Q: The target is a winged helix-turn-helix transcriptional regulator from Desulfitobacteriaceae.

Target sequence: MITEDSKIIYKHMMTFMGLFHEKFVQPFRSELAPHSNLKKNHFKIINILFIEKTLTLTEISKALDIEKGSLTSLIDNLVEREMVIRSNDPNDRRKQLISLSPKGQEEMVRIIDFYIDKMSEYLERFEREEVKEFRSNLEKSVDFLKKL

Starting antibody Fv, numbered sequentially along each chain: VH: QVQLPESGPRLVKPSETLSLTCSVSGESISKGFAQYTWIRQHPGKGLEWIGNISYYGHAEYSPSLKTRLTISIDTSKNQFYLRLNSATAADTAVYYCARTSTDGVFFGFPGETSVVWGQGTTVTVSS VL: DIVMTQSPLSLPVTPGEPASISCRSSQSLPQSKYYSPLDWYLQKPGQSPQLLIYLASFRASGVPDRFSGSGSGTYFTLKISRVEAEDVGVYYCMQEFQQIYTFGQGTKVEIK

The two are predicted to dock like this:
Amino acid sequence: MITEDSKIIYKHMMTFMGLFHEKFVQPFRSELAPHSNLKKNHFKIINILFIEKTLTLTEISKALDIEKGSLTSLIDNLVEREMVIRSNDPNDRRKQLISLSPKGQEEMVRIIDFYIDKMSEYLERFEREEVKEFRSNLEKSVDFLKKL
Amino acid sequence: QVQLPESGPRLVKPSETLSLTCSVSGESISKGFAQYTWIRQHPGKGLEWIGNISYYGHAEYSPSLKTRLTISIDTSKNQFYLRLNSATAADTAVYYCARTSTDGVFFGFPGETSVVWGQGTTVTVSS
Amino acid sequence: DIVMTQSPLSLPVTPGEPASISCRSSQSLPQSKYYSPLDWYLQKPGQSPQLLIYLASFRASGVPDRFSGSGSGTYFTLKISRVEAEDVGVYYCMQEFQQIYTFGQGTKVEIK
């Protein structure tokens, strides 16, 4: 009973993730990533800073499970690219605070615009009511997953 | 189902420390991609951001309050705190705690943002 | 510090009519087609604030379709396509650019 539903839900979720990767992530990498020249770990750092705003080097290291020496090199690269800002904690001069620059925040915004534009491209050949039904079904699925 | 009851003294004497606790129920404060925030509202006035703290323990403060303000988090008690030193009558306000969450972060792209507010607690600073 | 200035500060409305509230920032927020670090909140009488719109144009869960947000740079707009009696309260914009958040002064919406 529950095992049967679990198998079906698992297969649908894996299929959804694969299709999302094919339709959105691959075009993003081929169309946008050559301009940014940012690696996977650069995006992880930018993402956590976009959400958490300001973190110390130690906090980023723990959150992303990245060794501090490697993280220092990644942060140096992001600072050089003007994506990230270093500042000193006024209460502890040894602590470096890491945050997104205005350019780093603009990059995150540009990525979101790309994804919404790509979705609009895919949807333009479908009838309005079919698109609305798809939207409704996604909302219900998201609401269910939030309960877990 | 997330709830954020505020608690602490409702009357504070001038020059003393205003201390409030926000208890988080319905989720773990150790959940990633969440910010825990204090906001206040003076009588008949608008909203004022006080500061916030991430579950990692990093806090940001309003510049106007920064010299008197400490926000902290205790993940084992599932609580975060406001301490405002050297209280004056100008600190009389309704104090809210809030939690901002970004759900479903995928490949560096944030999902939905949701905000849960406490019901607010009135703190009066008076002799 | 980024100052957020709302207009109008008081907005009497007639149910069924459209309404519009603007918010200007003292410095440019990131430019985007769909996304900017500007949120809108509603505080109904006697209640805690609630999120309406996040990132300039995204409706929060459960917010009716009659609410929409737009704008970028220094100028942002919240629109209500058909005002209902339950929409009364004080509307705030809030910028979340960089690490310091600031609210606008609020727009009180009330029935004529």

A: Every structure and binding outcome discussed here is computed, not measured.

Q: VL Gln99 rests against target Lys53. Could glutamine 99 to histidine boost predicted binding?

A: Yes, it likely does, and this mutant becomes the parent. His99 keeps the Lys53 contact, while VH His58 gains a hydrogen bond to target Glu59. The ring may help seat neighbouring loops.

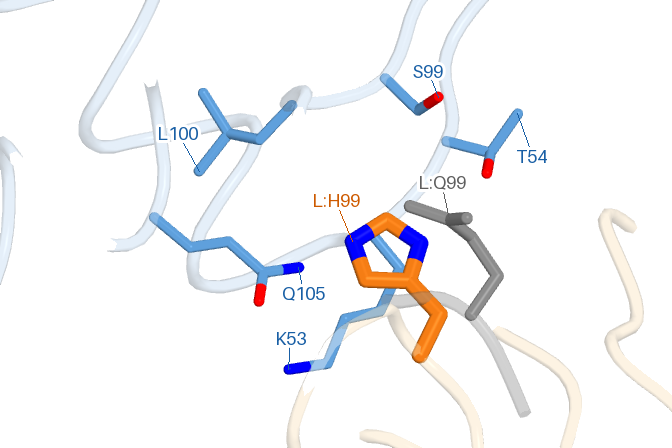
VL glutamine 99 to histidine near target Lys53 and Leu100, with the old side chain gray, the new orange and target residues blue. Each close-up shows one of several predicted models, with close polar atoms joined by dashes; the text goes by what most predictions agree on, which may be fewer bonds.

Q: VL Tyr34 lies against target Asp113, Ile116 and Asp117, and VL Phe97 against Pro102 and Gln105. Is tyrosine 34 to asparagine, with phenylalanine 97 to asparagine, predicted to bind better?

A: No, predicted worse. Asn34 hydrogen-bonds to Asp113 but loses Asp117, and Asn97 only grazes Gln105. Losing aromatic surface probably hurts, though the substitutions cannot be judged separately.

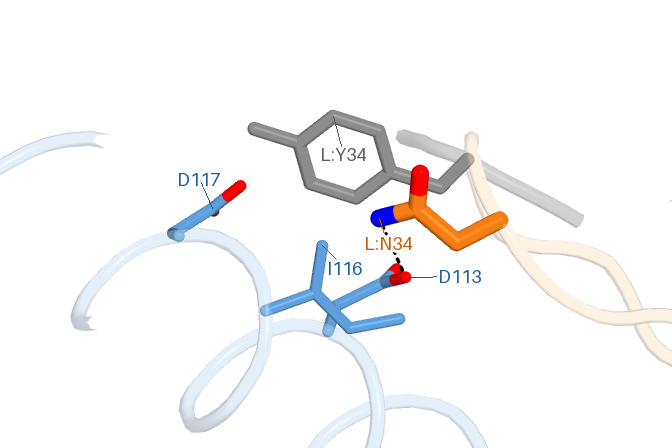
VL tyrosine 34 to asparagine, with target Asp113, Ile116 and Asp117.

Q: VL Gln98 touches target Pro102, and its backbone hydrogen-bonds to Gln105. What is your verdict on glutamine 98 to valine?

A: Neutral; predicted binding is flat, so the parent stays. Valine keeps both contacts, suggesting that the glutamine amide contributes little.

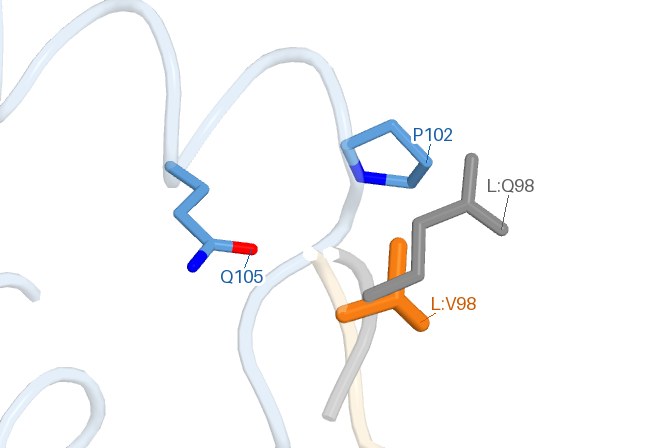
VL glutamine 98 to valine, with target Pro102 and Gln105.

Q: VH Phe109 sits against target Ile111 and Tyr115. Would you keep or drop phenylalanine 109 to aspartate?

A: Drop it; predicted binding suffers. Aspartate loses both contacts and merely brushes target Asn47 and Ile112. A short, charged side chain is probably a poor match for this hydrophobic patch.

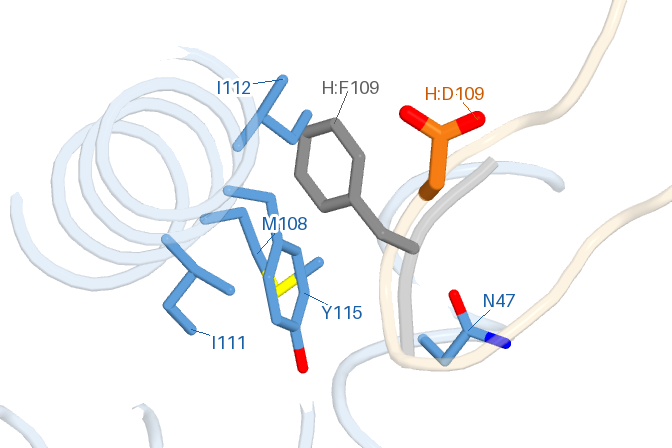
VH phenylalanine 109 to aspartate, with target Ile111, Ile112 and Tyr115.

Q: VH Gln35 hydrogen-bonds to the backbone of target Glu52 and contacts Lys53. Say we make glutamine 35 to glutamate: gain, loss or no real change?

A: A large predicted loss. The hydrogen bond goes and little contact with Lys53 remains, although VL Glu96 gains a salt bridge to that lysine. Unlike glutamine, charged glutamate cannot donate a hydrogen bond to a backbone carbonyl, and Glu52 may also repel it.

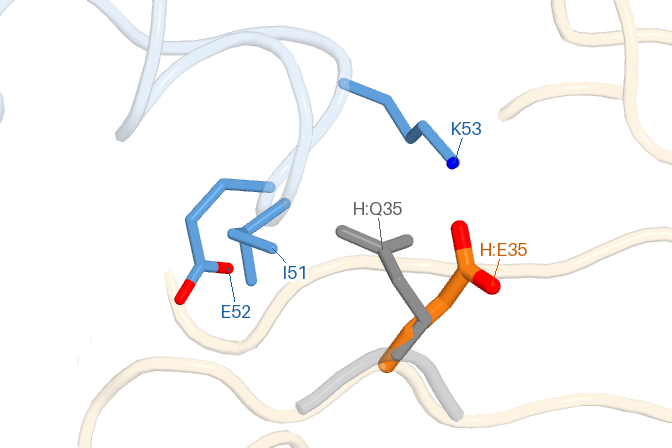
VH glutamine 35 to glutamate, with target Glu52 and Lys53.

Q: VH Glu112 forms a salt bridge with target Lys146. Should I expect glutamate 112 to leucine to boost binding?

A: No, expect a decline. Leucine cannot pair with the lysine and makes only glancing contact with target Val142, which probably fails to repay the lost bridge.

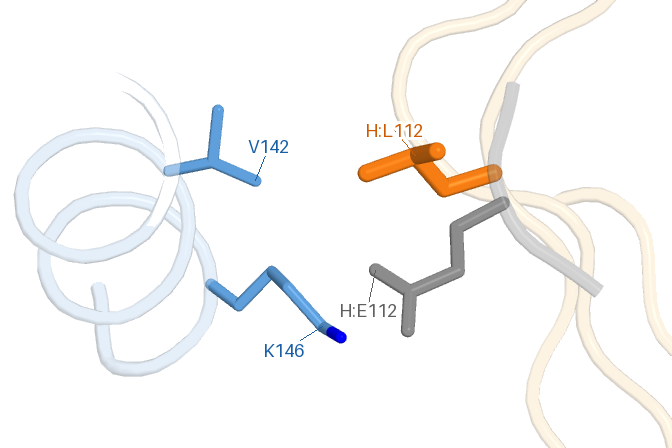
VH glutamate 112 to leucine, with target Val142 and Lys146.

Q: VH Pro110 contacts target Met108. Could proline 110 to glutamine strengthen binding?

A: No, predicted binding stays about level, and the parent is unchanged. Glutamine lies against target Phe50 and Ile51 instead, perhaps trading one contact for others of similar worth.

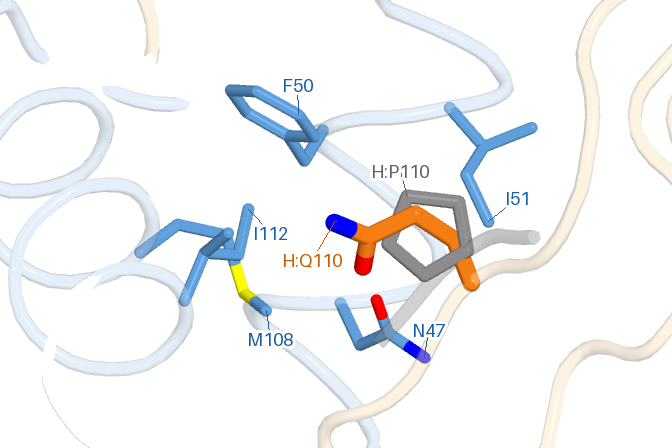
VH proline 110 to glutamine, with target Phe50, Ile51 and Met108.

Q: VL Lys33 has a salt bridge to target Asp117 and a backbone hydrogen bond to Asp113, while VL His99 touches Lys53. Is lysine 33 to proline, with histidine 99 to glutamine, predicted to be the better binder?

A: No, predicted worse. Proline has neither a charge nor a backbone NH, and both bonds disappear. Gln99 only skims target Ser99 and undoes the earlier gain, so both substitutions may contribute.

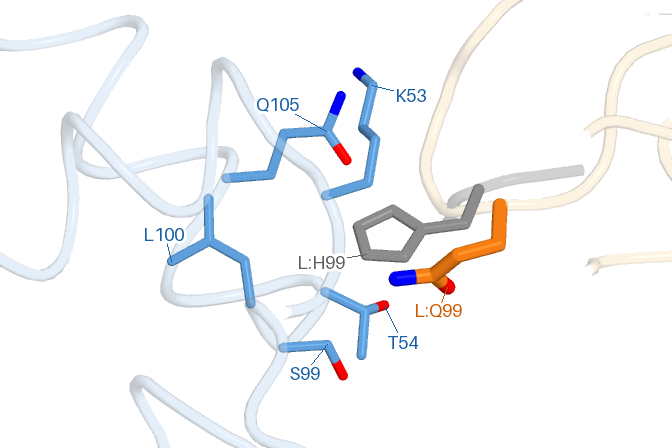
VL histidine 99 to glutamine, with target Lys53, Ser99 and Leu100.

Q: VH Glu60 makes only faint contact with target Thr54 in the parent. How would you judge glutamate 60 to lysine?

A: Neutral; modelled binding is flat, so it is not carried forward. Lysine is just as loosely engaged with Thr54, which may explain why reversing the charge matters little.

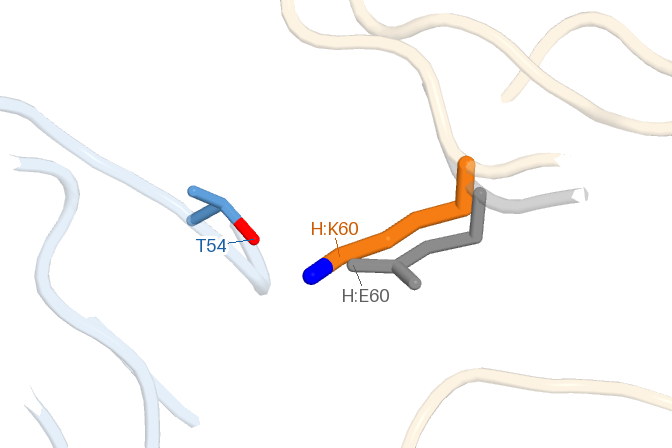
VH glutamate 60 to lysine, with target Thr54.

Q: VH Phe33 leans on target Ile51, and its backbone hydrogen-bonds to Glu52. Would you keep or drop phenylalanine 33 to tyrosine?

A: Keep it; predicted binding improves, making this the new parent. Tyrosine preserves both interactions and also presses against Glu52. A hydroxyl-tipped ring may suit this boundary between hydrophobic and charged surface, though no new hydrogen bond appears.

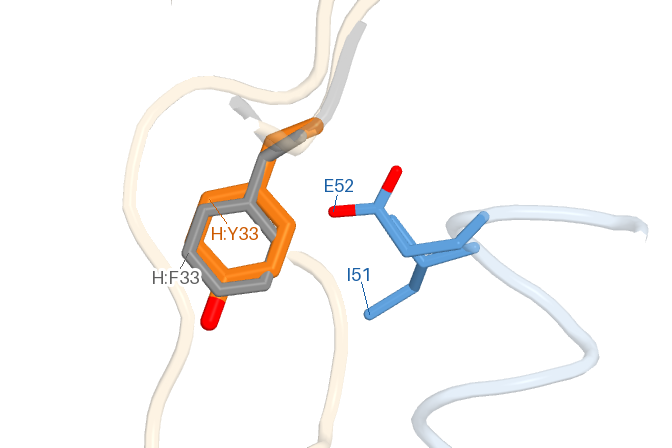
VH phenylalanine 33 to tyrosine, with target Ile51 and Glu52.

Q: VL Ser32 hydrogen-bonds to target Asp113. Does serine 32 to aspartate bring a gain, a loss or no real change?

A: A predicted loss. Aspartate still touches Asp113, but the hydrogen bond gives way to two neighbouring negative charges, which probably repel.

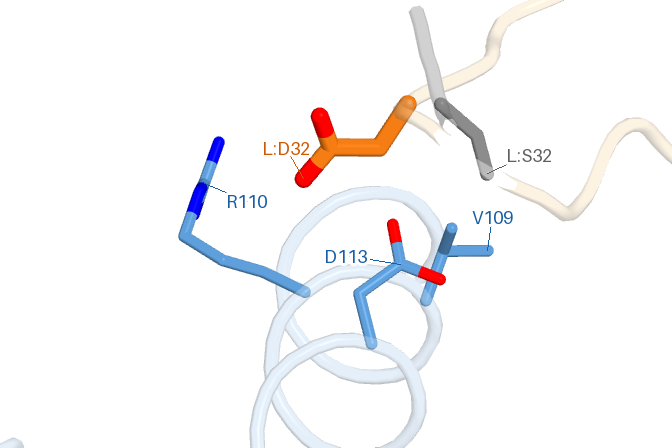
VL serine 32 to aspartate, with target Val109, Arg110 and Asp113.

Q: VL Tyr34 contacts target Ile116 and hydrogen-bonds to Asp117 and, through its backbone, Asp113. Should I expect a boost from tyrosine 34 to histidine?

A: No, expect no real change; the parent keeps tyrosine. Histidine retains both hydrogen bonds and the contact with Ile116, so a smaller polar ring seems sufficient.

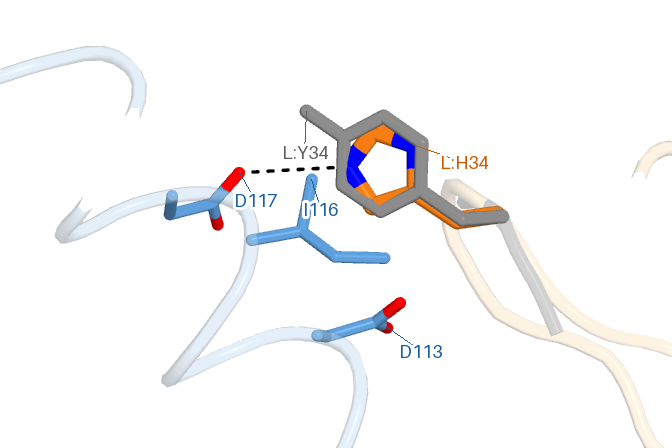
VL tyrosine 34 to histidine, with target Asp113, Ile116 and Asp117.

Q: VH Gly108 just brushes target Asn47 and Ile51. Could glycine 108 to leucine improve predicted binding?

A: No, it likely reduces it. Leucine reaches target Lys44 and Leu64, but VH Asp103 loses a salt bridge to target Lys146. The added bulk, or the loss of glycine's flexibility, may disturb CDR-H3.

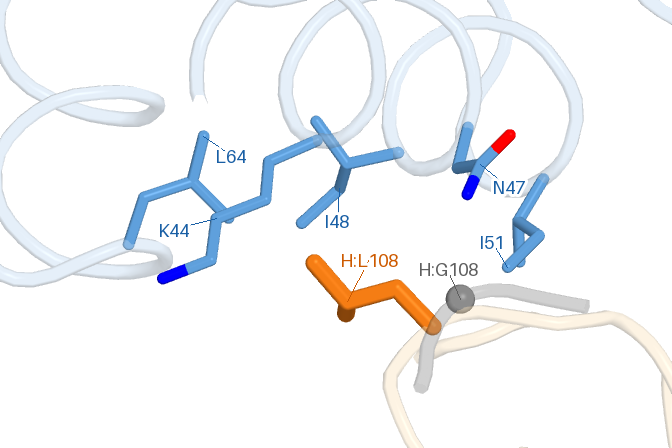
VH glycine 108 to leucine, with target Lys44, Asn47, Ile51 and Leu64.

Q: VL Gln31 grazes target Val109, and VL Pro37 has no lasting target contact. Is glutamine 31 to lysine, with proline 37 to leucine, predicted to bind better?

A: Yes, predicted better, and both substitutions enter the parent. Lys31 remains peripheral, while Leu37 settles against target Phe50, Gln105 and Val109. VL Tyr35 also gains a hydrogen bond to the Val109 backbone. Covering that largely hydrophobic patch is a plausible reason, but neither substitution is tested alone.

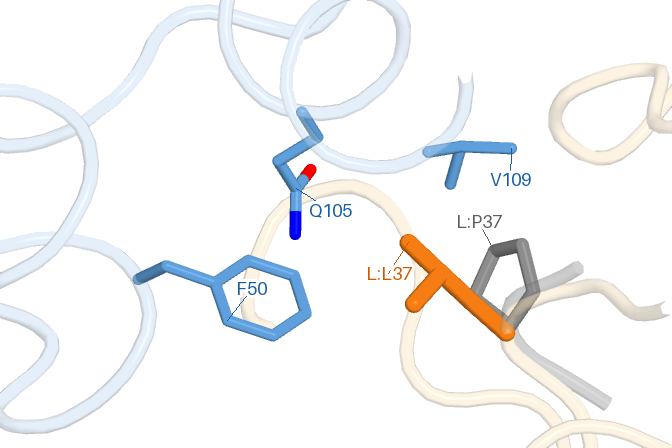
VL proline 37 to leucine, with target Phe50, Gln105 and Val109.

Q: VH Ser54 makes no consistent contact with the target. What verdict would you give serine 54 to asparagine?

A: Neutral; predicted binding is flat, so the parent stands. Asparagine hydrogen-bonds to the backbone of target Glu52 and Thr54, while VH Phe109 and Pro110 lose contact with target Ile111 and Phe50, respectively. These changes may cancel.

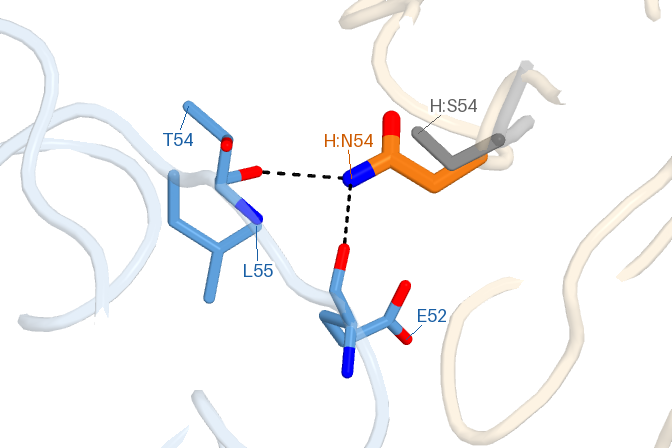
VH serine 54 to asparagine, with target Glu52, Thr54 and Leu55.

Q: Which design comes out best overall?

A: The one combining VH phenylalanine 33 to tyrosine with VL glutamine 31 to lysine, proline 37 to leucine and histidine in place of glutamine 99. It is predicted to bind far better than the starting design, with a confidently modelled interface.

Final sequence: VH: QVQLPESGPRLVKPSETLSLTCSVSGESISKGYAQYTWIRQHPGKGLEWIGNISYYGHAEYSPSLKTRLTISIDTSKNQFYLRLNSATAADTAVYYCARTSTDGVFFGFPGETSVVWGQGTTVTVSS VL: DIVMTQSPLSLPVTPGEPASISCRSSQSLPKSKYYSLLDWYLQKPGQSPQLLIYLASFRASGVPDRFSGSGSGTYFTLKISRVEAEDVGVYYCMQEFQHIYTFGQGTKVEIK

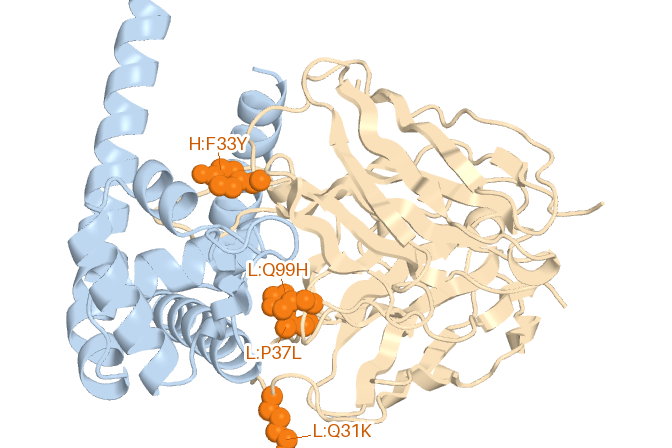
The whole final complex, with the target pale blue, the binder pale orange and side chains that differ from the start as orange spheres.

Q: What does this target want from a binder?

A: Around target Ile51, Glu52 and Lys53, the predictions favor tyrosine at VH 33 and a neutral hydrogen-bond donor, glutamine, at VH 35. They prefer histidine to glutamine at VL 99, which in the final model bonds to the backbone of target Leu100.

They favor hydrophobic cover from VH Phe109 over target Ile111 and Tyr115. VL Leu37 over target Phe50 and Val109, and VL Phe97 over Pro102, fit that theme, though the evidence comes from double mutants.

At target Asp113 and Asp117, they favor hydrogen-bond donors: serine at VL 32, a polar ring at VL 34 and probably lysine at VL 33. Target Lys146 suits an acidic partner at VH 112.

The predictions argue against negative charge at VH 35, VH 109 or VL 32, and against bulk in place of VH Gly108. VH 54, 60 and 110 and VL 98 tolerate the substitutions tried without predicted gain, so new contacts alone do not make a better design.